Designing a minibinder against a SAV-6107-like HEPN domain protein

The target is the SAV-6107-like HEPN domain-containing protein from an Actinomycetes bacterium.

Target sequence: MSSLTAGLLVEAHGLLAYSDAATAGLWPRAAALLARQALEQGLNDFWQVRAPGVEKGTRRSQMLCLRSYADEQLAEEANHTWTALSRACHHHAYELSPTASELKRWMRSVTDVVDSLETNGGKRRSPA

Starting minibinder: GTTVLRTFRFIYTDSDGRTATGTYRRPVDDDDATKPPRTLTLTINDDDDDDDDPQTLIIEEIPP

Structure prediction before any mutation:
């Protein structure tokens, strides 16, 4: 995992673990933003190795392409996690915020996805 | 290694232009105590939501 990606996750964990109650309502979106950015950085690094240029497309097109460059379970986890984090980033203040448990689970998924992408970047790709 | 808690401030602006600030603490390595405070700035522009202004997040280390 790159130092940039790891640093983004460190800050997301900081917000999750140590934020004041007075920041309720907005800190989950800030944590989701950091986690999504970490996932997107891991995807960019993967594409630069496996299919340069894909990282310039939309995030949705990148998830569709990932089905061809990684195993089905990894591609599904990446897409699910990105979608969940994207939804969390777009919450208005009056909407349901993600829980701390959901954020922690998504941040763990980001770590797992990015680590698996690094492995697949170094090994034969598995079609879906 | 020795770790200490450092305080960080965040400034978050959502796509509706509302801002919130807060603080959090996290462990850092003691070796970083002499370095200038770090600032992280993120701006998010989503392709699939064209009616929103960008979201921004600034994280700033508060000097001890």
């Amino acid at each position: 995992m790159s130092s940039l990606t790891a640093g983004l996750l460190v800050e997301a964990h900081g917000l999750l673990a140590y934020s004041d109650a007075a920041t309720a309502g907005l800190w989950p979106r800030a944590a989701a933003l950091l986690a999504r950015q970490a996932l997107e950085q891991g995807l960019n690094d993967f594409w630069q190795v496996r299919a340069p240029g894909v990282e310039k497309g939309t995030r949705r097109s990148q998830m569709l392409c990932l089905r061809s460059y990684a195993d089905e379970q990894l591609a599904e986890e990446a897409n699910h996690t990105w979608t969940a984090l994207s939804r969390a980033c777009h919450h208005h203040a009056y909407e349901l915020s993600p829980t701390a448990s959901e954020l922690k689970r998504w941040m763990r998924s980001v770590t797992d996805v990015v680590d698996s992408l690094e492995t697949n970047g170094g090994k034969r790709r598995s079609p879906a | 290694g020795t770790t200490v808690l450092r305080t960080f401030r965040f400034i978050y602006t959502d796509s509706d232009g509302r801002t919130a600030t807060g603080t959090y603490r996290r462990p850092v390595d003691d070796d970083d105590a002499t370095k200038p405070p770090r600032t992280l700035t993120l701006t998010i522009n989503d392709d699939d939501d064209d009616d929103d202004d960008p979201q921004t997040l600034i994280i700033e280390e508060i000097p001890p």

Nothing here is measured in a lab: every structure and every effect is a model's prediction.

1. The first mutant changes the binder's Thr2 to Pro, Phe10 to Ala and Ser15 to Asp. Phe10 rests against the target's Leu15, Thr23 and Trp27, while the other two make no lasting contact. The mutant is predicted to bind more tightly and becomes the best design so far. Ala10 keeps only the Trp27 contact, Pro2 stays clear, and Asp15 gains a salt bridge to target Arg29 and a hydrogen bond to target His90. An acid suits those neighbours, though no single change can be credited.

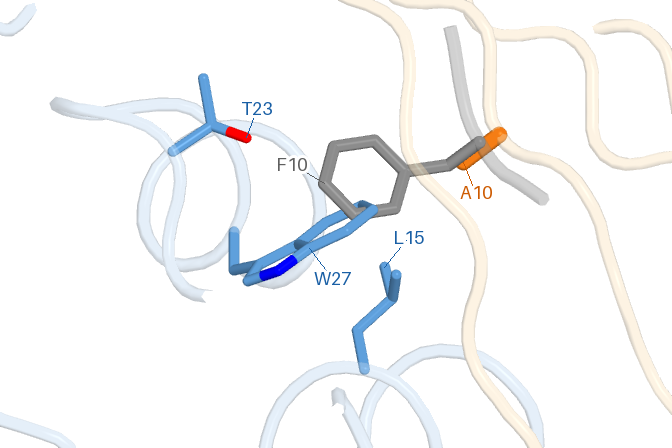
Phe10 to Ala beside target Leu15, Thr23 and Trp27, with the old side chain gray, the new one orange and the target's residues blue. Dashes in these pictures mark polar contacts in a single prediction; the text goes by what most predictions agree on, which may be fewer bonds.

2. Next come Ala20 to Glu, Pro27 to Leu and Asp47 to Ile, at positions that touch the target's Leu26, Tyr18 and Thr58, respectively. This mutant ranks worse and is set aside. Glu20 keeps Leu26 and adds a salt bridge to target Arg29, but Leu27 loses Tyr18 and Ile47 only grazes the target. The lost packing may outweigh the new charge pair.

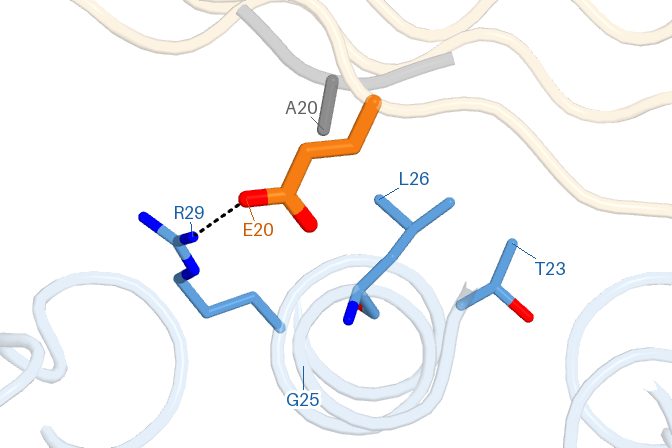
Ala20 to Glu, with target Thr23, Gly25, Leu26 and Arg29.

3. Three loop acids change: Asp15 to Glu, Asp16 to Glu and Asp46 to Ala. On the target, Asp15 reaches Arg29 and His90, Asp16 reaches His92, and Asp46 reaches Arg36 and His90. Predicted binding is about the same, so the changes are not kept. Glu15 holds His90 but lets go of Arg29, and the other two lose steady contact. These polar links seem individually dispensable, perhaps because water competes well for them.

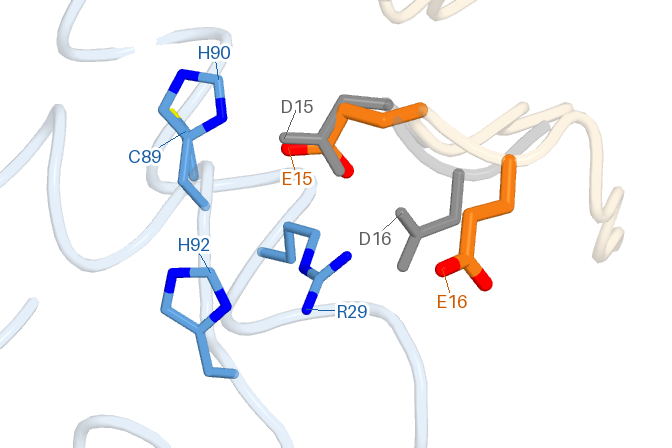
Asp15 to Glu and Asp16 to Glu, with target Arg29, Cys89, His90 and His92.

4. This mutant combines Pro27 to Phe with Gln55 to Glu. Pro27 lies against target Tyr18, and Gln55 brushes target Arg29, Leu33, Cys89 and His90. By the model it is less likely to bind, and it is dropped. No reliable complex emerges, so the new contacts are unknown. Both mutants that replace Pro27 have lost ground, hinting that its compact, rigid ring matters, but each carries other changes.

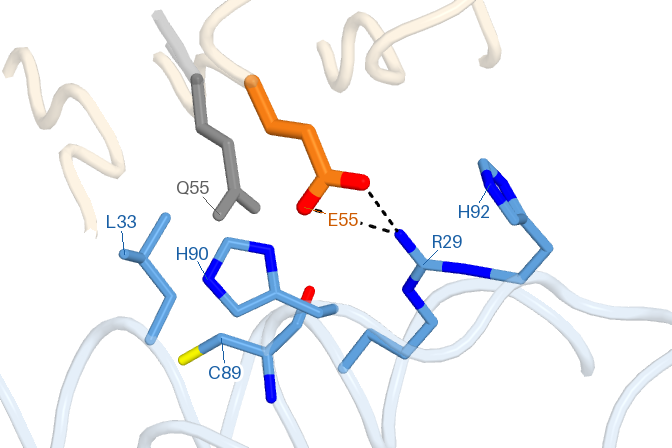
Gln55 to Glu, with target Arg29, Leu33, Cys89, His90 and His92.

5. Asp31 to Glu lengthens a residue in the binder's helix that has no regular contact with the target. The ranking hardly moves, and Asp31 stays. Glu31 is also out of contact, so a neutral result is unsurprising for a swap that preserves charge.

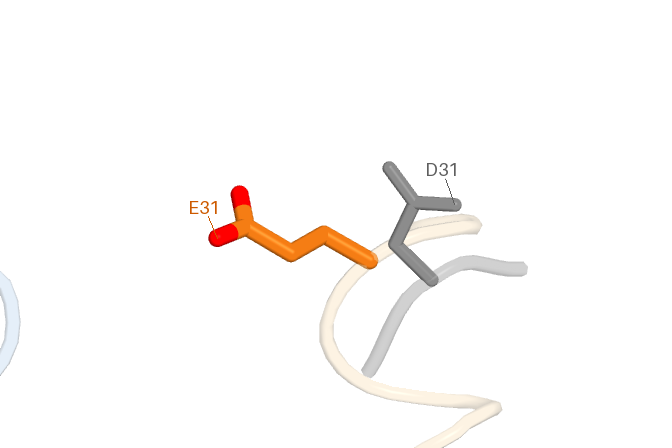
Asp31 to Glu, with no target residue near enough to show.

6. Arg26 to Glu reverses the charge of a binder residue that lies against the target's Val10, Glu11 and Tyr18 and forms a salt bridge with Glu11. The mutant is predicted to bind more weakly, so Arg26 remains. Glu26 retains only the Val10 packing and puts a negative charge near Glu11. Trading attraction for repulsion, along with losing the Tyr18 contact, probably explains the decline.

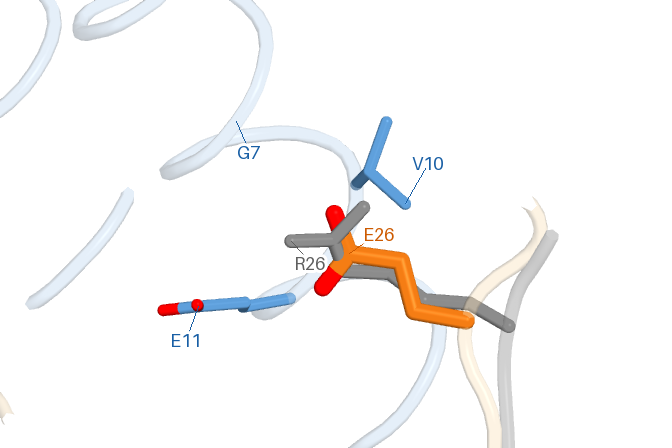
Arg26 to Glu, with target Gly7, Val10 and Glu11.

7. The changes here are Tyr12 to Val, Tyr24 to Gln and Ile44 to Asn. Tyr12 covers the target's Leu26, Arg29 and Leu33 and hydrogen bonds to Arg29. Tyr24 meets target Gly14 and Leu15 and hydrogen bonds to Glu11, while Ile44 touches target Leu33. The combination ranks worse and is discarded. Val12 reaches only target Leu26 and Ala30. Gln24 shifts to target Leu15, Tyr18 and Trp27, with hydrogen bonds to the backbone, and Asn44 adds one to target Arg36. Binder Asp15 also loses its salt bridge. The new hydrogen bonds may be poor compensation for two aromatic rings and a hydrophobic side chain.

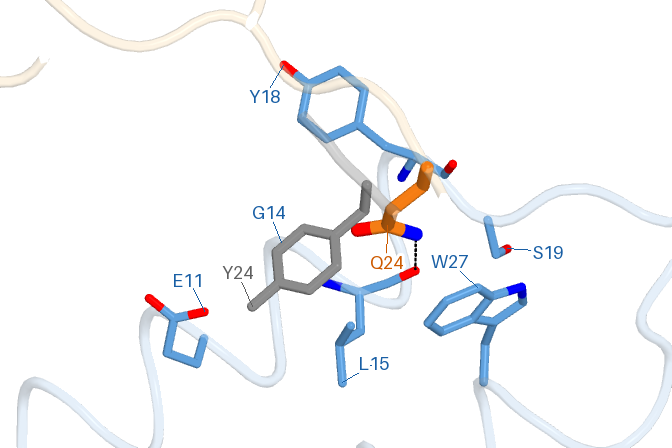
Tyr24 to Gln, with target Glu11, Gly14, Leu15, Tyr18, Ser19 and Trp27.

8. Asp49 to Ser alters a loop residue that touches and hydrogen bonds to target His90. The model sees no real difference, and the change is left out. Ser49 only skims His90, which again suggests that a single polar link from this acidic loop contributes little.

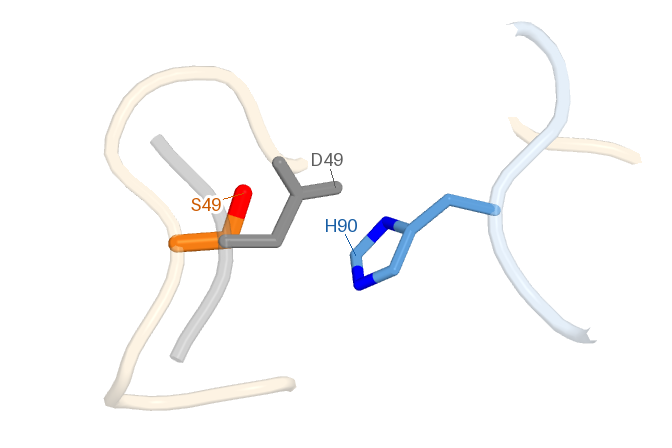
Asp49 to Ser, with target His90.

9. Gly22 to Leu adds a side chain in the binder's second strand, where glycine makes only glancing contact with target Leu26 and Trp27. Binding is predicted to be tighter, and this becomes the best design so far. Leu22 settles against target Ser19 and Trp27. The binder's Tyr12 and Ala20 now reach Trp27 too, although a few contacts elsewhere lapse. Leucine probably fills empty space beside the tryptophan ring, and it also suits a strand better than flexible glycine does.

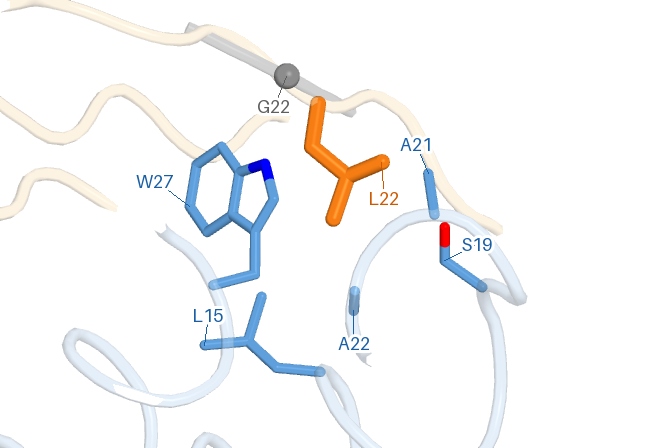
Gly22 to Leu, with target Leu15, Ser19, Ala21, Ala22 and Trp27.

10. Thr21 to Trp, Leu57 to Val and Ile59 to Leu are made together. Thr21 scarcely reaches target Trp27, Leu57 sits on target Ala30 and Leu34, and Ile59 meets target Glu11. This mutant is far less likely to bind, by the model, and is rejected. It cannot be placed on the target with confidence. A bulky tryptophan or a poorer fit along the fourth strand could be responsible, but the effects cannot be separated.

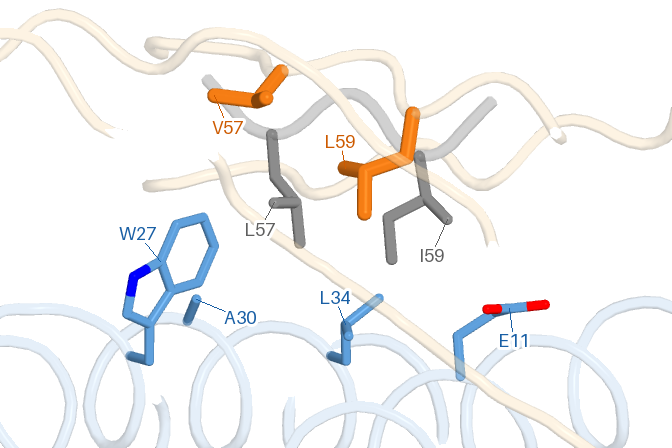
Leu57 to Val and Ile59 to Leu, with target Glu11, Trp27, Ala30 and Leu34.

11. Arg25 to Trp replaces a strand residue that only brushes target Tyr18. The mutant ranks worse, so Arg25 is retained. Trp25 makes the same faint contact, and the interface offers no explanation for the drop.

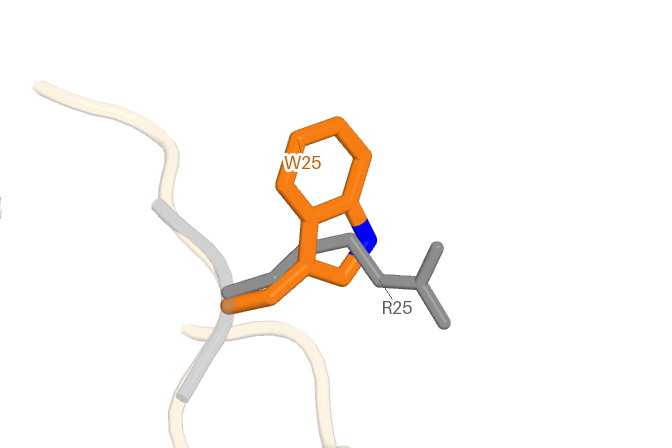
Arg25 to Trp, with no target residue close enough to appear.

12. Glu61 to Ser affects a residue in the binder's fourth strand with no lasting target contact. Predicted binding is much weaker, and the change is abandoned. The model finds no convincing complex. Target contacts do not account for this, although Glu61 might help support the binder's own fold.

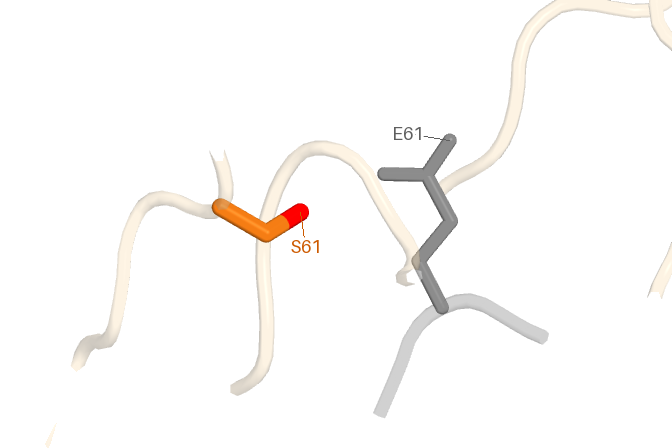
Glu61 to Ser, with no target residue within drawing range.

13. This mutant pairs Leu5 to Arg with Ile44 to Val. Leu5 has no steady partner on the target, and Ile44 rests on target Leu33. It ranks better, and both changes enter the best design so far. Arg5 grazes target Tyr18 and Val44 keeps Leu33. Elsewhere, binder Asp16 gains contact with target His91, and binder Arg18 with target Leu26. The binder may seat a little differently, but it is unclear which change helps.

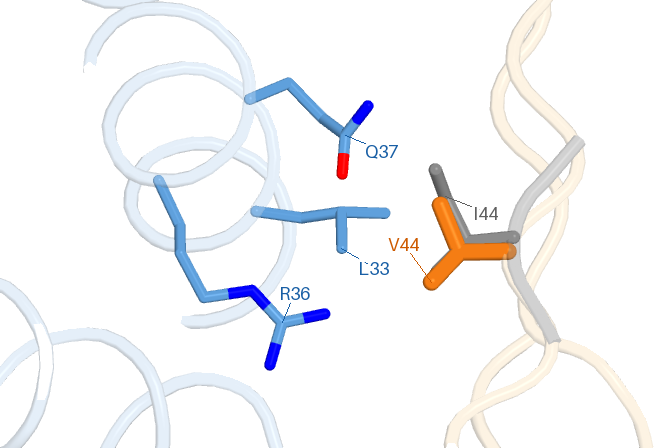
Ile44 to Val, with target Leu33, Arg36 and Gln37.

14. The next pair is Lys35 to Gln and Leu57 to Ile. Lys35 makes no regular contact, while Leu57 touches target Ala30 and Leu34. The prediction is essentially unchanged, and neither change is adopted. Gln35 stays out of contact, and Ile57 keeps Leu34 while losing Ala30. The position appears to tolerate another hydrophobic side chain of the same size.

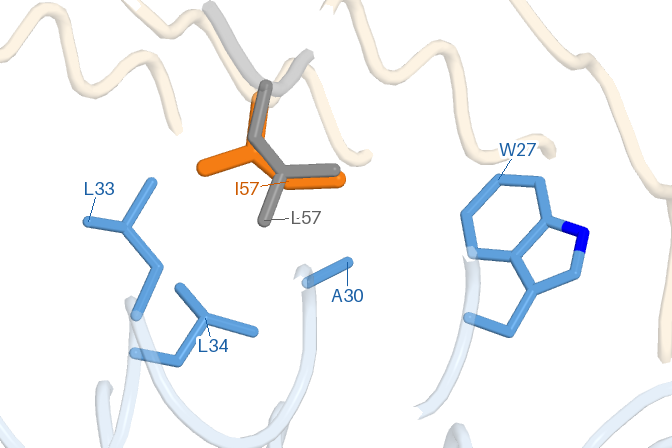
Leu57 to Ile, with target Trp27, Ala30, Leu33 and Leu34.

15. Ala10 to Glu comes with Arg18 to Leu. Ala10 touches target Trp27, and Arg18 lies on target Leu26, close to the like charge of target Arg29. The mutant ranks far worse and is not kept. With no dependable complex to inspect, the cause is uncertain. Forcing a charge against the tryptophan ring is a plausible cost, though the loss of Arg18 may also contribute.

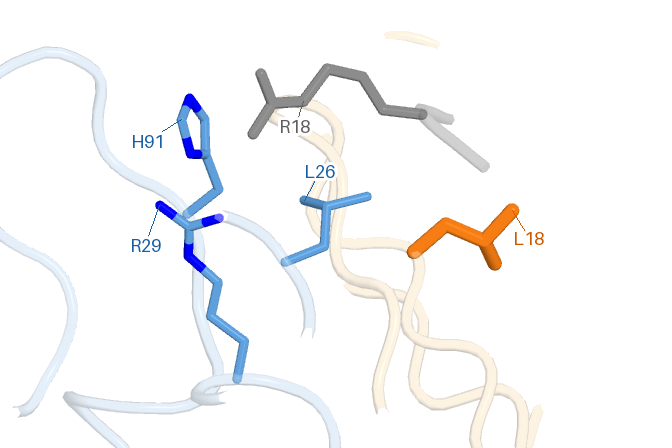
Arg18 to Leu, with target Leu26, Arg29 and His91.

16. Asp16 to Glu extends a loop residue that touches target His91. The mutant is predicted to bind about as well as before, so Asp16 stays. Glu16 keeps the contact and adds a hydrogen bond to His91, apparently too exposed or mobile to make a difference.

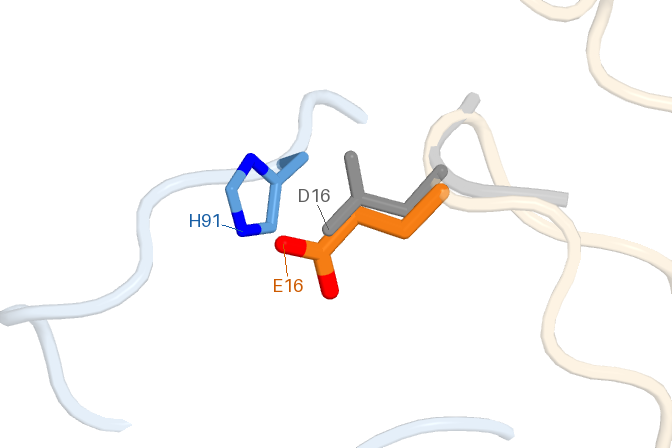
Asp16 to Glu, with target His91.

The best design overall is mutant 13, which ranks far better than the start and has a confidently predicted interface. It carries Thr2 to Pro, Leu5 to Arg, Phe10 to Ala, Ser15 to Asp, Gly22 to Leu and Ile44 to Val.

Final minibinder: GPTVRRTFRAIYTDDDGRTATLTYRRPVDDDDATKPPRTLTLTVNDDDDDDDDPQTLIIEEIPP

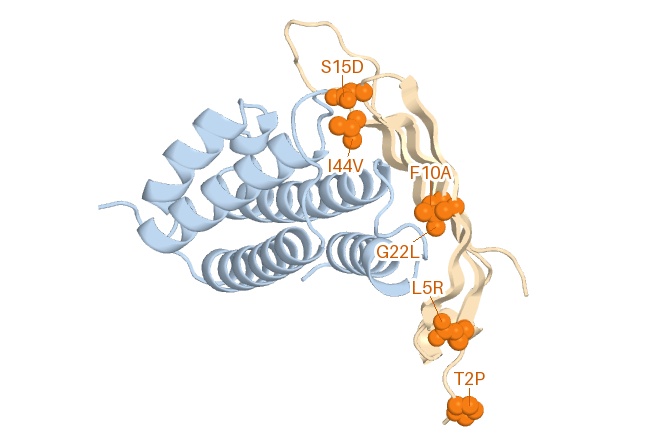
The final complex, with the target pale blue, the binder pale orange and the side chains that differ from the start as orange spheres.

The predictions favor a binder whose strands cover the target's helices with fitted, mostly hydrophobic side chains. Binder Ala10, Tyr12, Ala20 and Leu22 surround target Trp27, and leucine at 22 is the one change shown to help on its own. Binder Tyr24 and Pro27 meet target Tyr18, while Leu42, Val44 and Leu57 cover the patch around target Leu33 and Leu34, with isoleucine apparently acceptable at 57. Among the charges, the clearest preference is for arginine over glutamate at binder position 26, opposite target Glu11. Loop acids near target Arg36, His90 and His91 suit that surface, but those tested seem replaceable.

The predictions argue against an acid facing target Glu11 and, less certainly because the changes come in groups, against a charge at binder position 10 or the loss of the binder's Tyr12, Tyr24 or Pro27. They also favor keeping binder Arg25 and Glu61, even though these have little or no contact with the target.